The target is a GCN5-related N-acetyltransferase from the Pseudomonas aeruginosa group.

Target sequence: MEGMRENPVRIRQARAEDAPALSRLAFAAKSVWGYRQAQLEAWREELHVSPEAIQGRPVYLLEDAEGLAGMFALTPEPGAEWELDSLWVAPRAMRKGYGRRLLASAAEHARSAGVSSLRIDADPYAEAFYIAQGAQRYATRPAPIDGEPGRVRPQLRLGLG

Starting minibinder: MKYTPEESLKILIEELKKEGSKKEYKLLGGFREAVEIIKEENGGKLSKEVKELQEEFFKIYREVMTELRNR

In silico complex, binder last:
């Protein structure tokens, strides 16, 4: 094993003032997939993370030595199932296991509240990541875009077990 | 306070039906806060009425958010 540099990372609760950085993160992360630029711009407002979104539900972010590298958001709901609303990793920080770390943190937060599963309305490009983490598709939702009239968003469930 | 916490939950449900995406997170936050007040006042317990109001709010919230999330 070489003198491998440890990668110091911290996950902390987001604050309202993090909103502009989190908005840029979400857009940048979505932009690495194969969508046309016009479609990405059309989604910019949908990908916006507002201060209200941070204040109204649990939102956490991951920082590494170079700064903001990822986030997740949960929507607590009554009963035993919450929603994993967002999970984003900065393009520069991909392939470092941060997505897995963020999901594990989201799962632990939900589990600590007595939740037994997370429901995930996933981008089709993200489905393989969630499946690799043990999620299962239980449905699809139509989400057509220009050039992809048959596009769906997989509806996934991750048991917290 | 102009309304009881339970009355406030009903008002928030009606506001959720009227509003677009700009206010859904604020309504979610307000709803969650009102439920916590009710819990504090009732030894950590929620009545059947409050549980039904929660189910109604989140059913509508999911429907609204699904319409707004086409990304």
């Amino acid at each position: 094993m070489e003198g491998m540099r440890e990668n110091p990372v911290r996950i902390r609760q987001a604050r309202a003032e993090d909103a502009p950085a989190l908005s840029r993160l979400a857009f940048a992360a979505k932009s690495v997939w194969g969508y046309r630029q016009a479609q990405l711009e059309a989604w910019r407002e949908e990908l916006h993370v507002s201060p209200e979104a941070i204040q109204g539900r649990p939102v956490y972010l991951l920082e590494d030595a170079e700064g903001l590298a990822g986030m997740f958001a949960l929507t607590p709901e009554p009963g035993a199932e919450w929603e994993l609303d967002s999970l984003w990793v900065a393009p520069r920080a991909m392939r470092k296991g941060y997505g897995r770390r963020l999901l594990a943190s989201a799962a632990e937060h939900a589990r600590s509240a007595g939740v037994s599963s997370l429901r995930i309305d996933a981008d089709p490009y993200a489905e393989a990541f969630y499946i690799a983490q043990g999620a299962q598709r239980y449905a699809t939702r139509p989400a057509p875009i220009d050039g992809e009239p048959g596009r769906v968003r997989p509806q996934l469930r991750l048991g917290l077990g | 306070m102009k309304y009881t916490p339970e009355e406030s939950l009903k008002i928030l449900i009606e506001e959720l039906k009227k509003e677009g995406s700009k206010k859904e997170y604020k309504l979610l936050g307000g709803f969650r806060e009102a439920v916590e007040i009710i819990k504090e006042e009732n030894g950590g317990k929620l009545s059947k009425e409050v549980k039904e109001l929660q189910e109604e709010f989140f059913k509508i919230y999911r429907e609204v958010m699904t319409e707004l999330r086409n990304r």

Every structure and effect described here is computed, judged at a predicted binding interface rather than measured.

Q: Is binding to the target enhanced by R32L, in the binder's first helix, with R71H, at the tip of its tail?

A: No, predicted binding is essentially unaltered, so the starting design remains the running best. Leu32 still rests against target Pro76 but loses arginine's hydrogen bond to the backbone of target Gly56. Like Arg71, His71 lies against target Trp43, Glu46 and Leu47, and its backbone hydrogen-bonds to target Arg151 and Arg153. Those contacts need no positive charge, which may explain the tolerance.

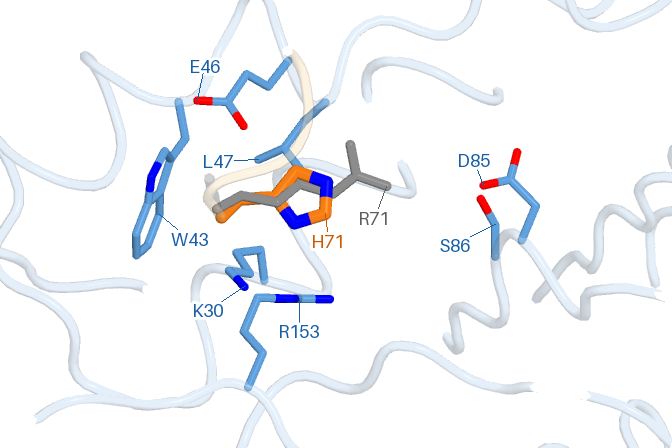
R71H, with the old side chain gray, the new one orange, and target residues including Trp43, Glu46, Leu47 and Arg153 blue. The close-ups each come from a single predicted structure, whose polar contacts are dashed; a bond that most other predictions lack is treated as absent in the text.

Q: Is binding preserved, improved, or reduced following Y25Q and R32V, both in the first helix?

A: Greatly reduced, in the prediction. No reliable bound arrangement emerges, leaving only the old contacts to reason from. Binder Tyr25 lies across target Glu52, Ala53 and Arg57, and glutamine may be a poor substitute for that broad ring. But Val32 might also fall short of target Pro76, so neither swap takes the blame alone.

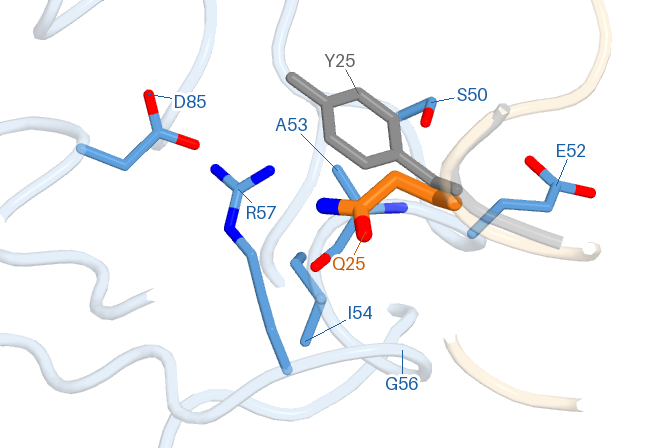
Y25Q, overlaid on the earlier design's pose, near target Glu52, Ala53 and Arg57.

Q: L68H and R69P, where the second helix meets the tail: good idea or bad idea for binding?

A: Bad idea; predicted binding drops, and the candidate cannot be placed with confidence. In the running best, Leu68 only grazes target Glu46, whereas Arg69 forms salt bridges with target Glu83 and Asp85. Proline removes that charge and restricts the backbone, either of which could matter, as could the histidine.

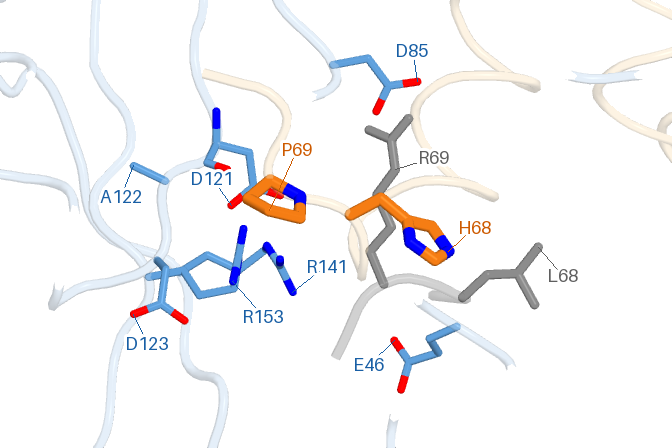
R69P and L68H, overlaid on the earlier design's pose, near target Glu46, Asp85 and Arg141.

Q: Does S8L, early in the first helix, enhance binding?

A: No, computed binding is about the same. Neither serine nor leucine makes lasting contact with the target. A salt bridge appears elsewhere, between binder Lys22 and target Glu45, without evident benefit.

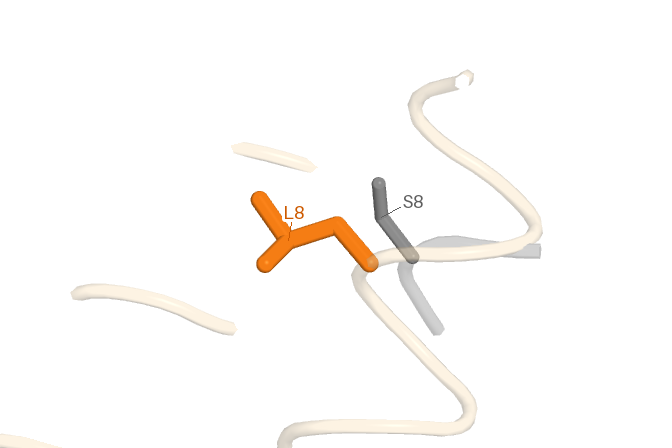
S8L, with no target residue close enough to draw.

Q: Is binding preserved, improved, or reduced following K23N in the first helix and R69K in the tail?

A: Reduced, by prediction, and the binder's placement becomes uncertain. Binder Lys23 has no steady target contact to lose. Lys69 keeps the positive charge but lacks arginine's reach and forked tip, which may suit target Glu83 and Asp85 better. That is an inference, since the swaps arrive together.

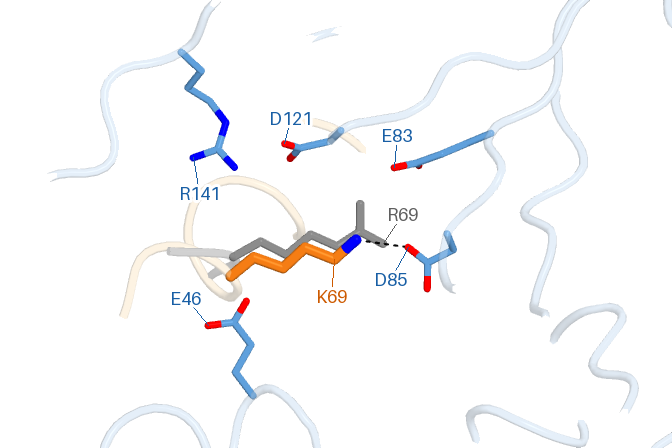
R69K near target Glu83, Asp85 and Arg141.

Q: How about L12E with E40R, both in the first helix: good idea or bad?

A: Neither, really. Modelled binding holds steady. Neither position engages the target before or after, so the altered charges apparently have little to act on. The starting design is still the running best.

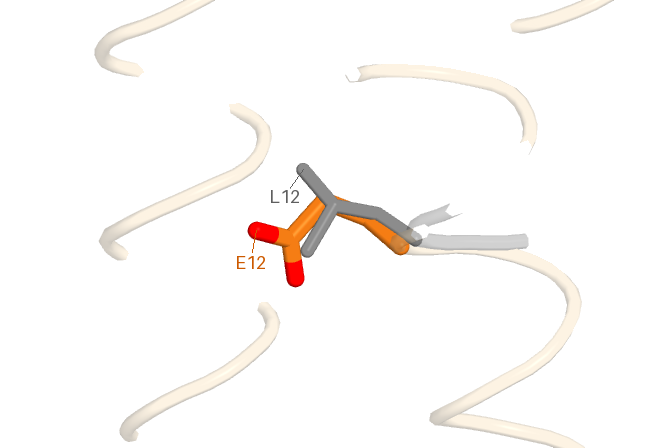
L12E, with no target residue near enough to show.

Q: Is binding enhanced by R71V alone?

A: No, predicted binding is diminished, with no dependable pose. Histidine was tolerated at this last position, so losing the charge is an unlikely full explanation. Short, branched valine probably cannot cover target Trp43, Glu46 and Leu47 as a long chain or a ring can.

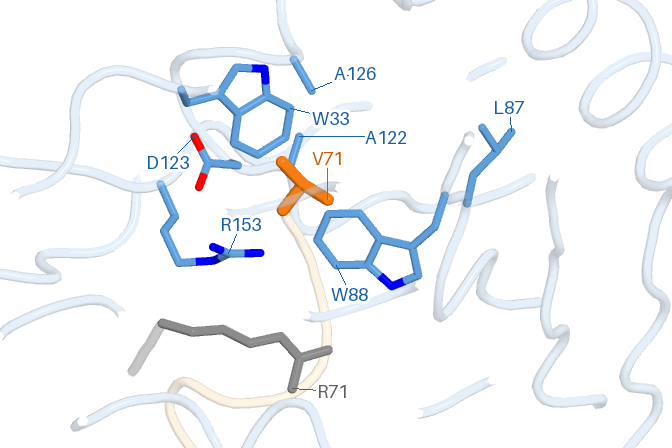
R71V, overlaid on the earlier design's pose, with target Trp33, Trp88, Asp123 and Arg153.

Q: Is binding preserved, improved, or reduced following E24M in the first helix and M65K in the second?

A: Improved, in the prediction, and this candidate becomes the running best. Binder Met65 had no steady partner, but Lys65 forms salt bridges with target Glu83 and Asp85 and hydrogen-bonds to target Thr75, despite the like charge of target Arg57 nearby. Meanwhile, binder Arg69 gains a salt bridge to target Asp121, and binder Tyr25 loses its hydrogen bond to target Arg57. Position 24 stays out of contact, so a positive charge meeting the acidic patch is a plausible explanation, though neither swap is tested alone.

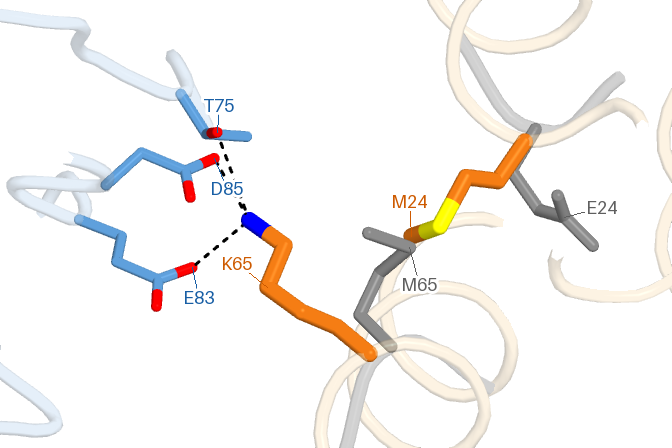
M65K and E24M, with target Thr75, Glu83 and Asp85.

Q: F58R in the second helix, plus R69Y: good idea or bad idea?

A: Bad idea; expected binding drops sharply, and no trustworthy pose remains. Binder Phe58 normally sits against target Pro76, Glu77 and Pro78, and proline rings generally make good partners for an aromatic face. This candidate gives up that ring along with Arg69's salt bridges, and either loss could contribute.

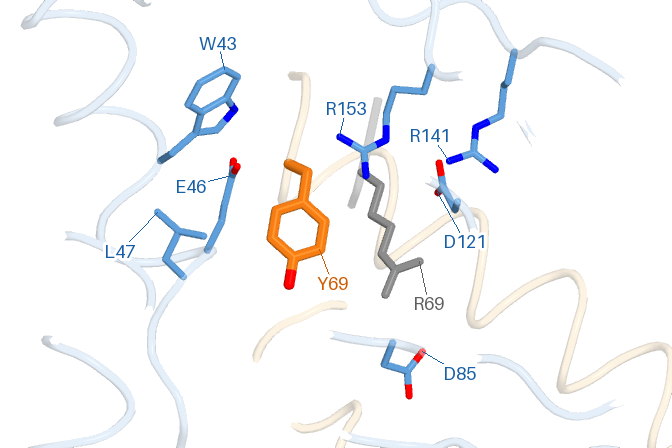
R69Y near target Glu46, Asp85, Asp121 and Arg153.

Q: Does K26R, in the first helix, enhance binding?

A: No, the prediction is essentially unchanged. Both long, positive side chains lean against target Glu52, and arginine adds no new interaction.

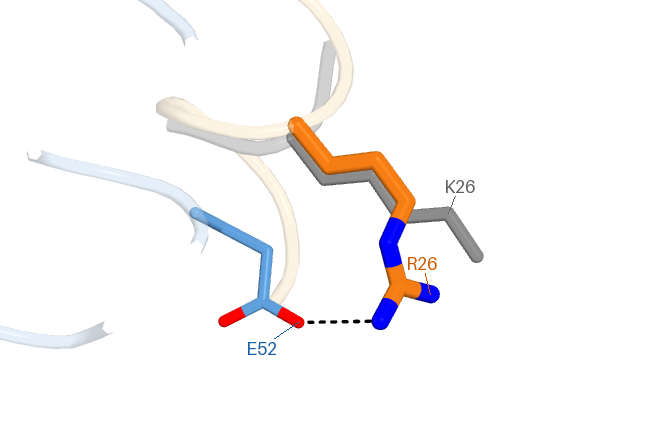
K26R beside target Glu52.

Q: Is binding preserved, improved, or reduced following F58Y and R69D?

A: Reduced, as modelled. Binder Tyr58 keeps contact with target Glu77 and Pro78 but not Pro76. Binder Asp69 forfeits the salt bridges to target Glu83, Asp85 and Asp121 and puts a negative charge near the last of these. Binder Lys65 also loses its hydrogen bond to target Thr75. Repulsion is a reasonable suspect, although the tyrosine may share responsibility.

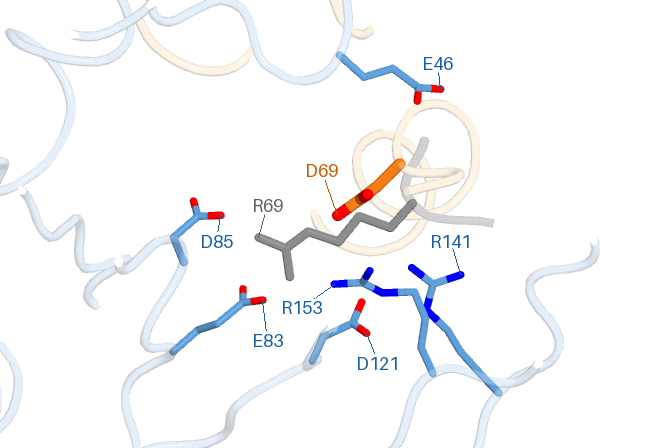
R69D near target Glu83, Asp85 and Asp121.

Q: And K26L with R69N: good idea or bad?

A: Neither. Predicted binding holds level, and the running best stays. Binder Leu26 only brushes target Glu52, while Asn69 trades the salt bridges for simple contact with target Glu46. So those bridges appear dispensable, at least with Lys65 present, and lost charge alone cannot explain every setback involving position 69.

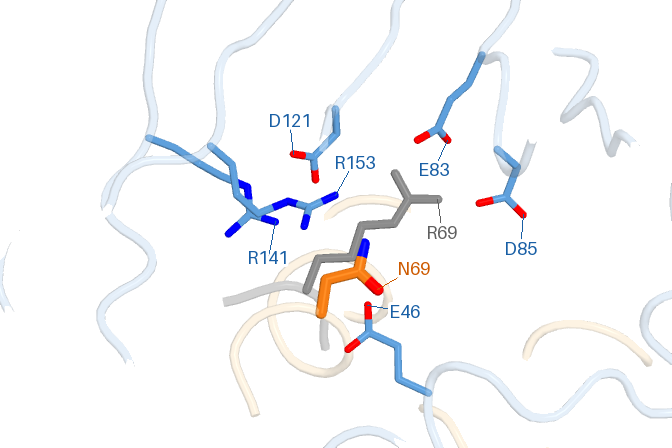
R69N near target Glu46, Asp85 and Asp121.

Q: Is binding to the target enhanced by the R32Y variant?

A: Yes, predicted binding is enhanced, and the swap joins the running best. Arg32 touched target Pro76 and hydrogen-bonded to the backbone of target Gly56. Tyr32 lies against both and hydrogen-bonds to the Pro76 backbone instead. A flat ring with a polar tip seems well suited to this glycine and proline surface. The gain belongs to this single swap, and it comes despite losses elsewhere, including binder Arg69's salt bridge to target Glu83.

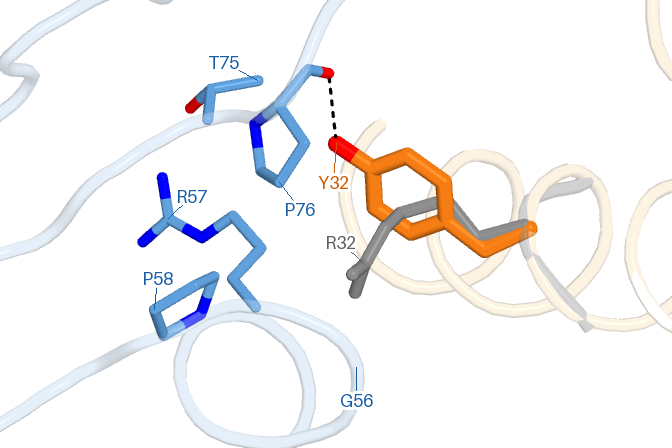
R32Y near target Gly56, Arg57 and Pro76.

Q: Is binding preserved, improved, or reduced following Y32M and R69K?

A: Greatly reduced, by prediction. Binder Met32 still touches target Pro76 but loses the hydrogen bond and the contact with target Gly56. Binder Lys69 makes neither of arginine's current salt bridges, to target Glu46 and Asp85, yet remains near the positive target Arg153. Both sites look poorer, and their shares cannot be separated.

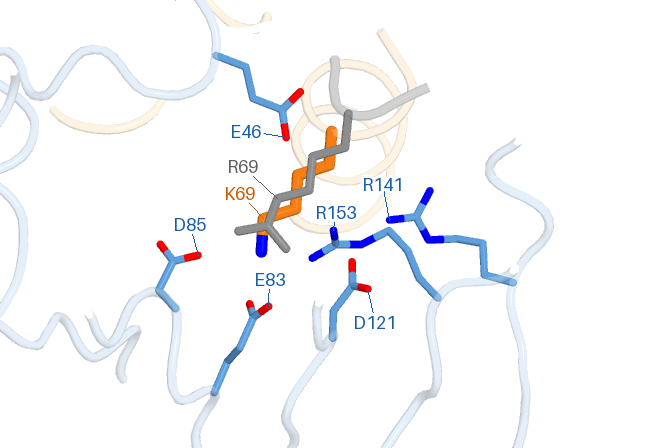
R69K near target Glu46, Asp85 and Arg153.

Q: S21R in the first helix and V64I in the second: good idea or bad idea?

A: Good idea; predicted affinity rises, and both swaps enter the running best. Neither position steadily touches the target before or after, so direct contacts do not explain the gain. Elsewhere, binder Tyr61 gains a hydrogen bond to target Glu83, the backbone of binder Thr66 bonds to target Arg141, and binder Arg69 settles against target Arg153. The binder may be seated a little differently.

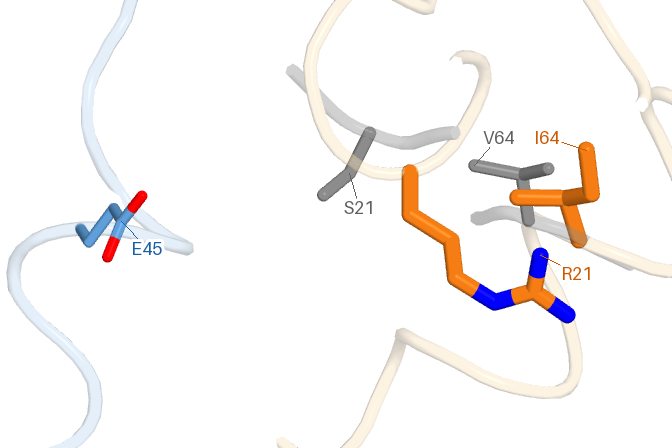
S21R and V64I, with target Glu45.

Q: Does S8L enhance binding in this new setting?

A: No, computed binding is again essentially unaltered. Binder position 8 still has no steady target partner, and the swap is not kept.

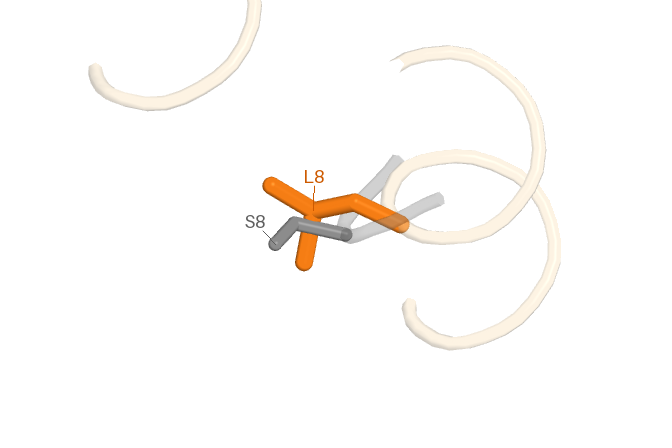
S8L, with no target residue within drawing range.

The best design overall carries S21R, E24M, R32Y, V64I and M65K. It is predicted to bind far better than the start, with a confidently modelled interface.

Final sequence: MKYTPEESLKILIEELKKEGRKKMYKLLGGFYEAVEIIKEENGGKLSKEVKELQEEFFKIYREIKTELRNR

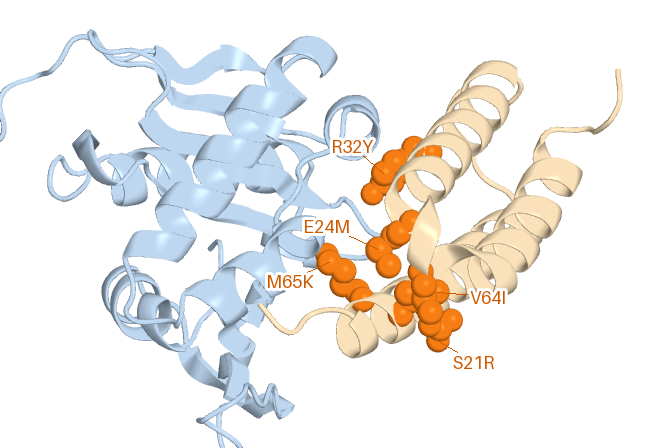
The whole final complex, with the target pale blue, the binder pale orange, and side chains that differ from the start as orange spheres.

So what does this target want from a binder? On the first helix, the predictions favor aromatic rings: Tyr25 across target Glu52, Ala53 and Arg57, supported by Leu28, and Tyr32 against target Gly56 and Pro76. Tyr32 is the only gain traced to a single swap. On the second helix, they favor Phe58 against target Glu77 and Pro78, with polar partners for the target's acids: binder Arg62 for Glu77, Tyr61 for Glu83, and Lys65 for Glu83 and Asp85.

In the tail, they favor arginine at 69, although asparagine is tolerated in one pairing, and a long or ring-shaped residue at 71 to cover target Trp43 and Leu47. They disfavor valine at 71. Less certainly, because these swaps came in pairs, they argue against removing the rings at 25, 32 and 58, and against proline, aspartate, tyrosine or even lysine at 69.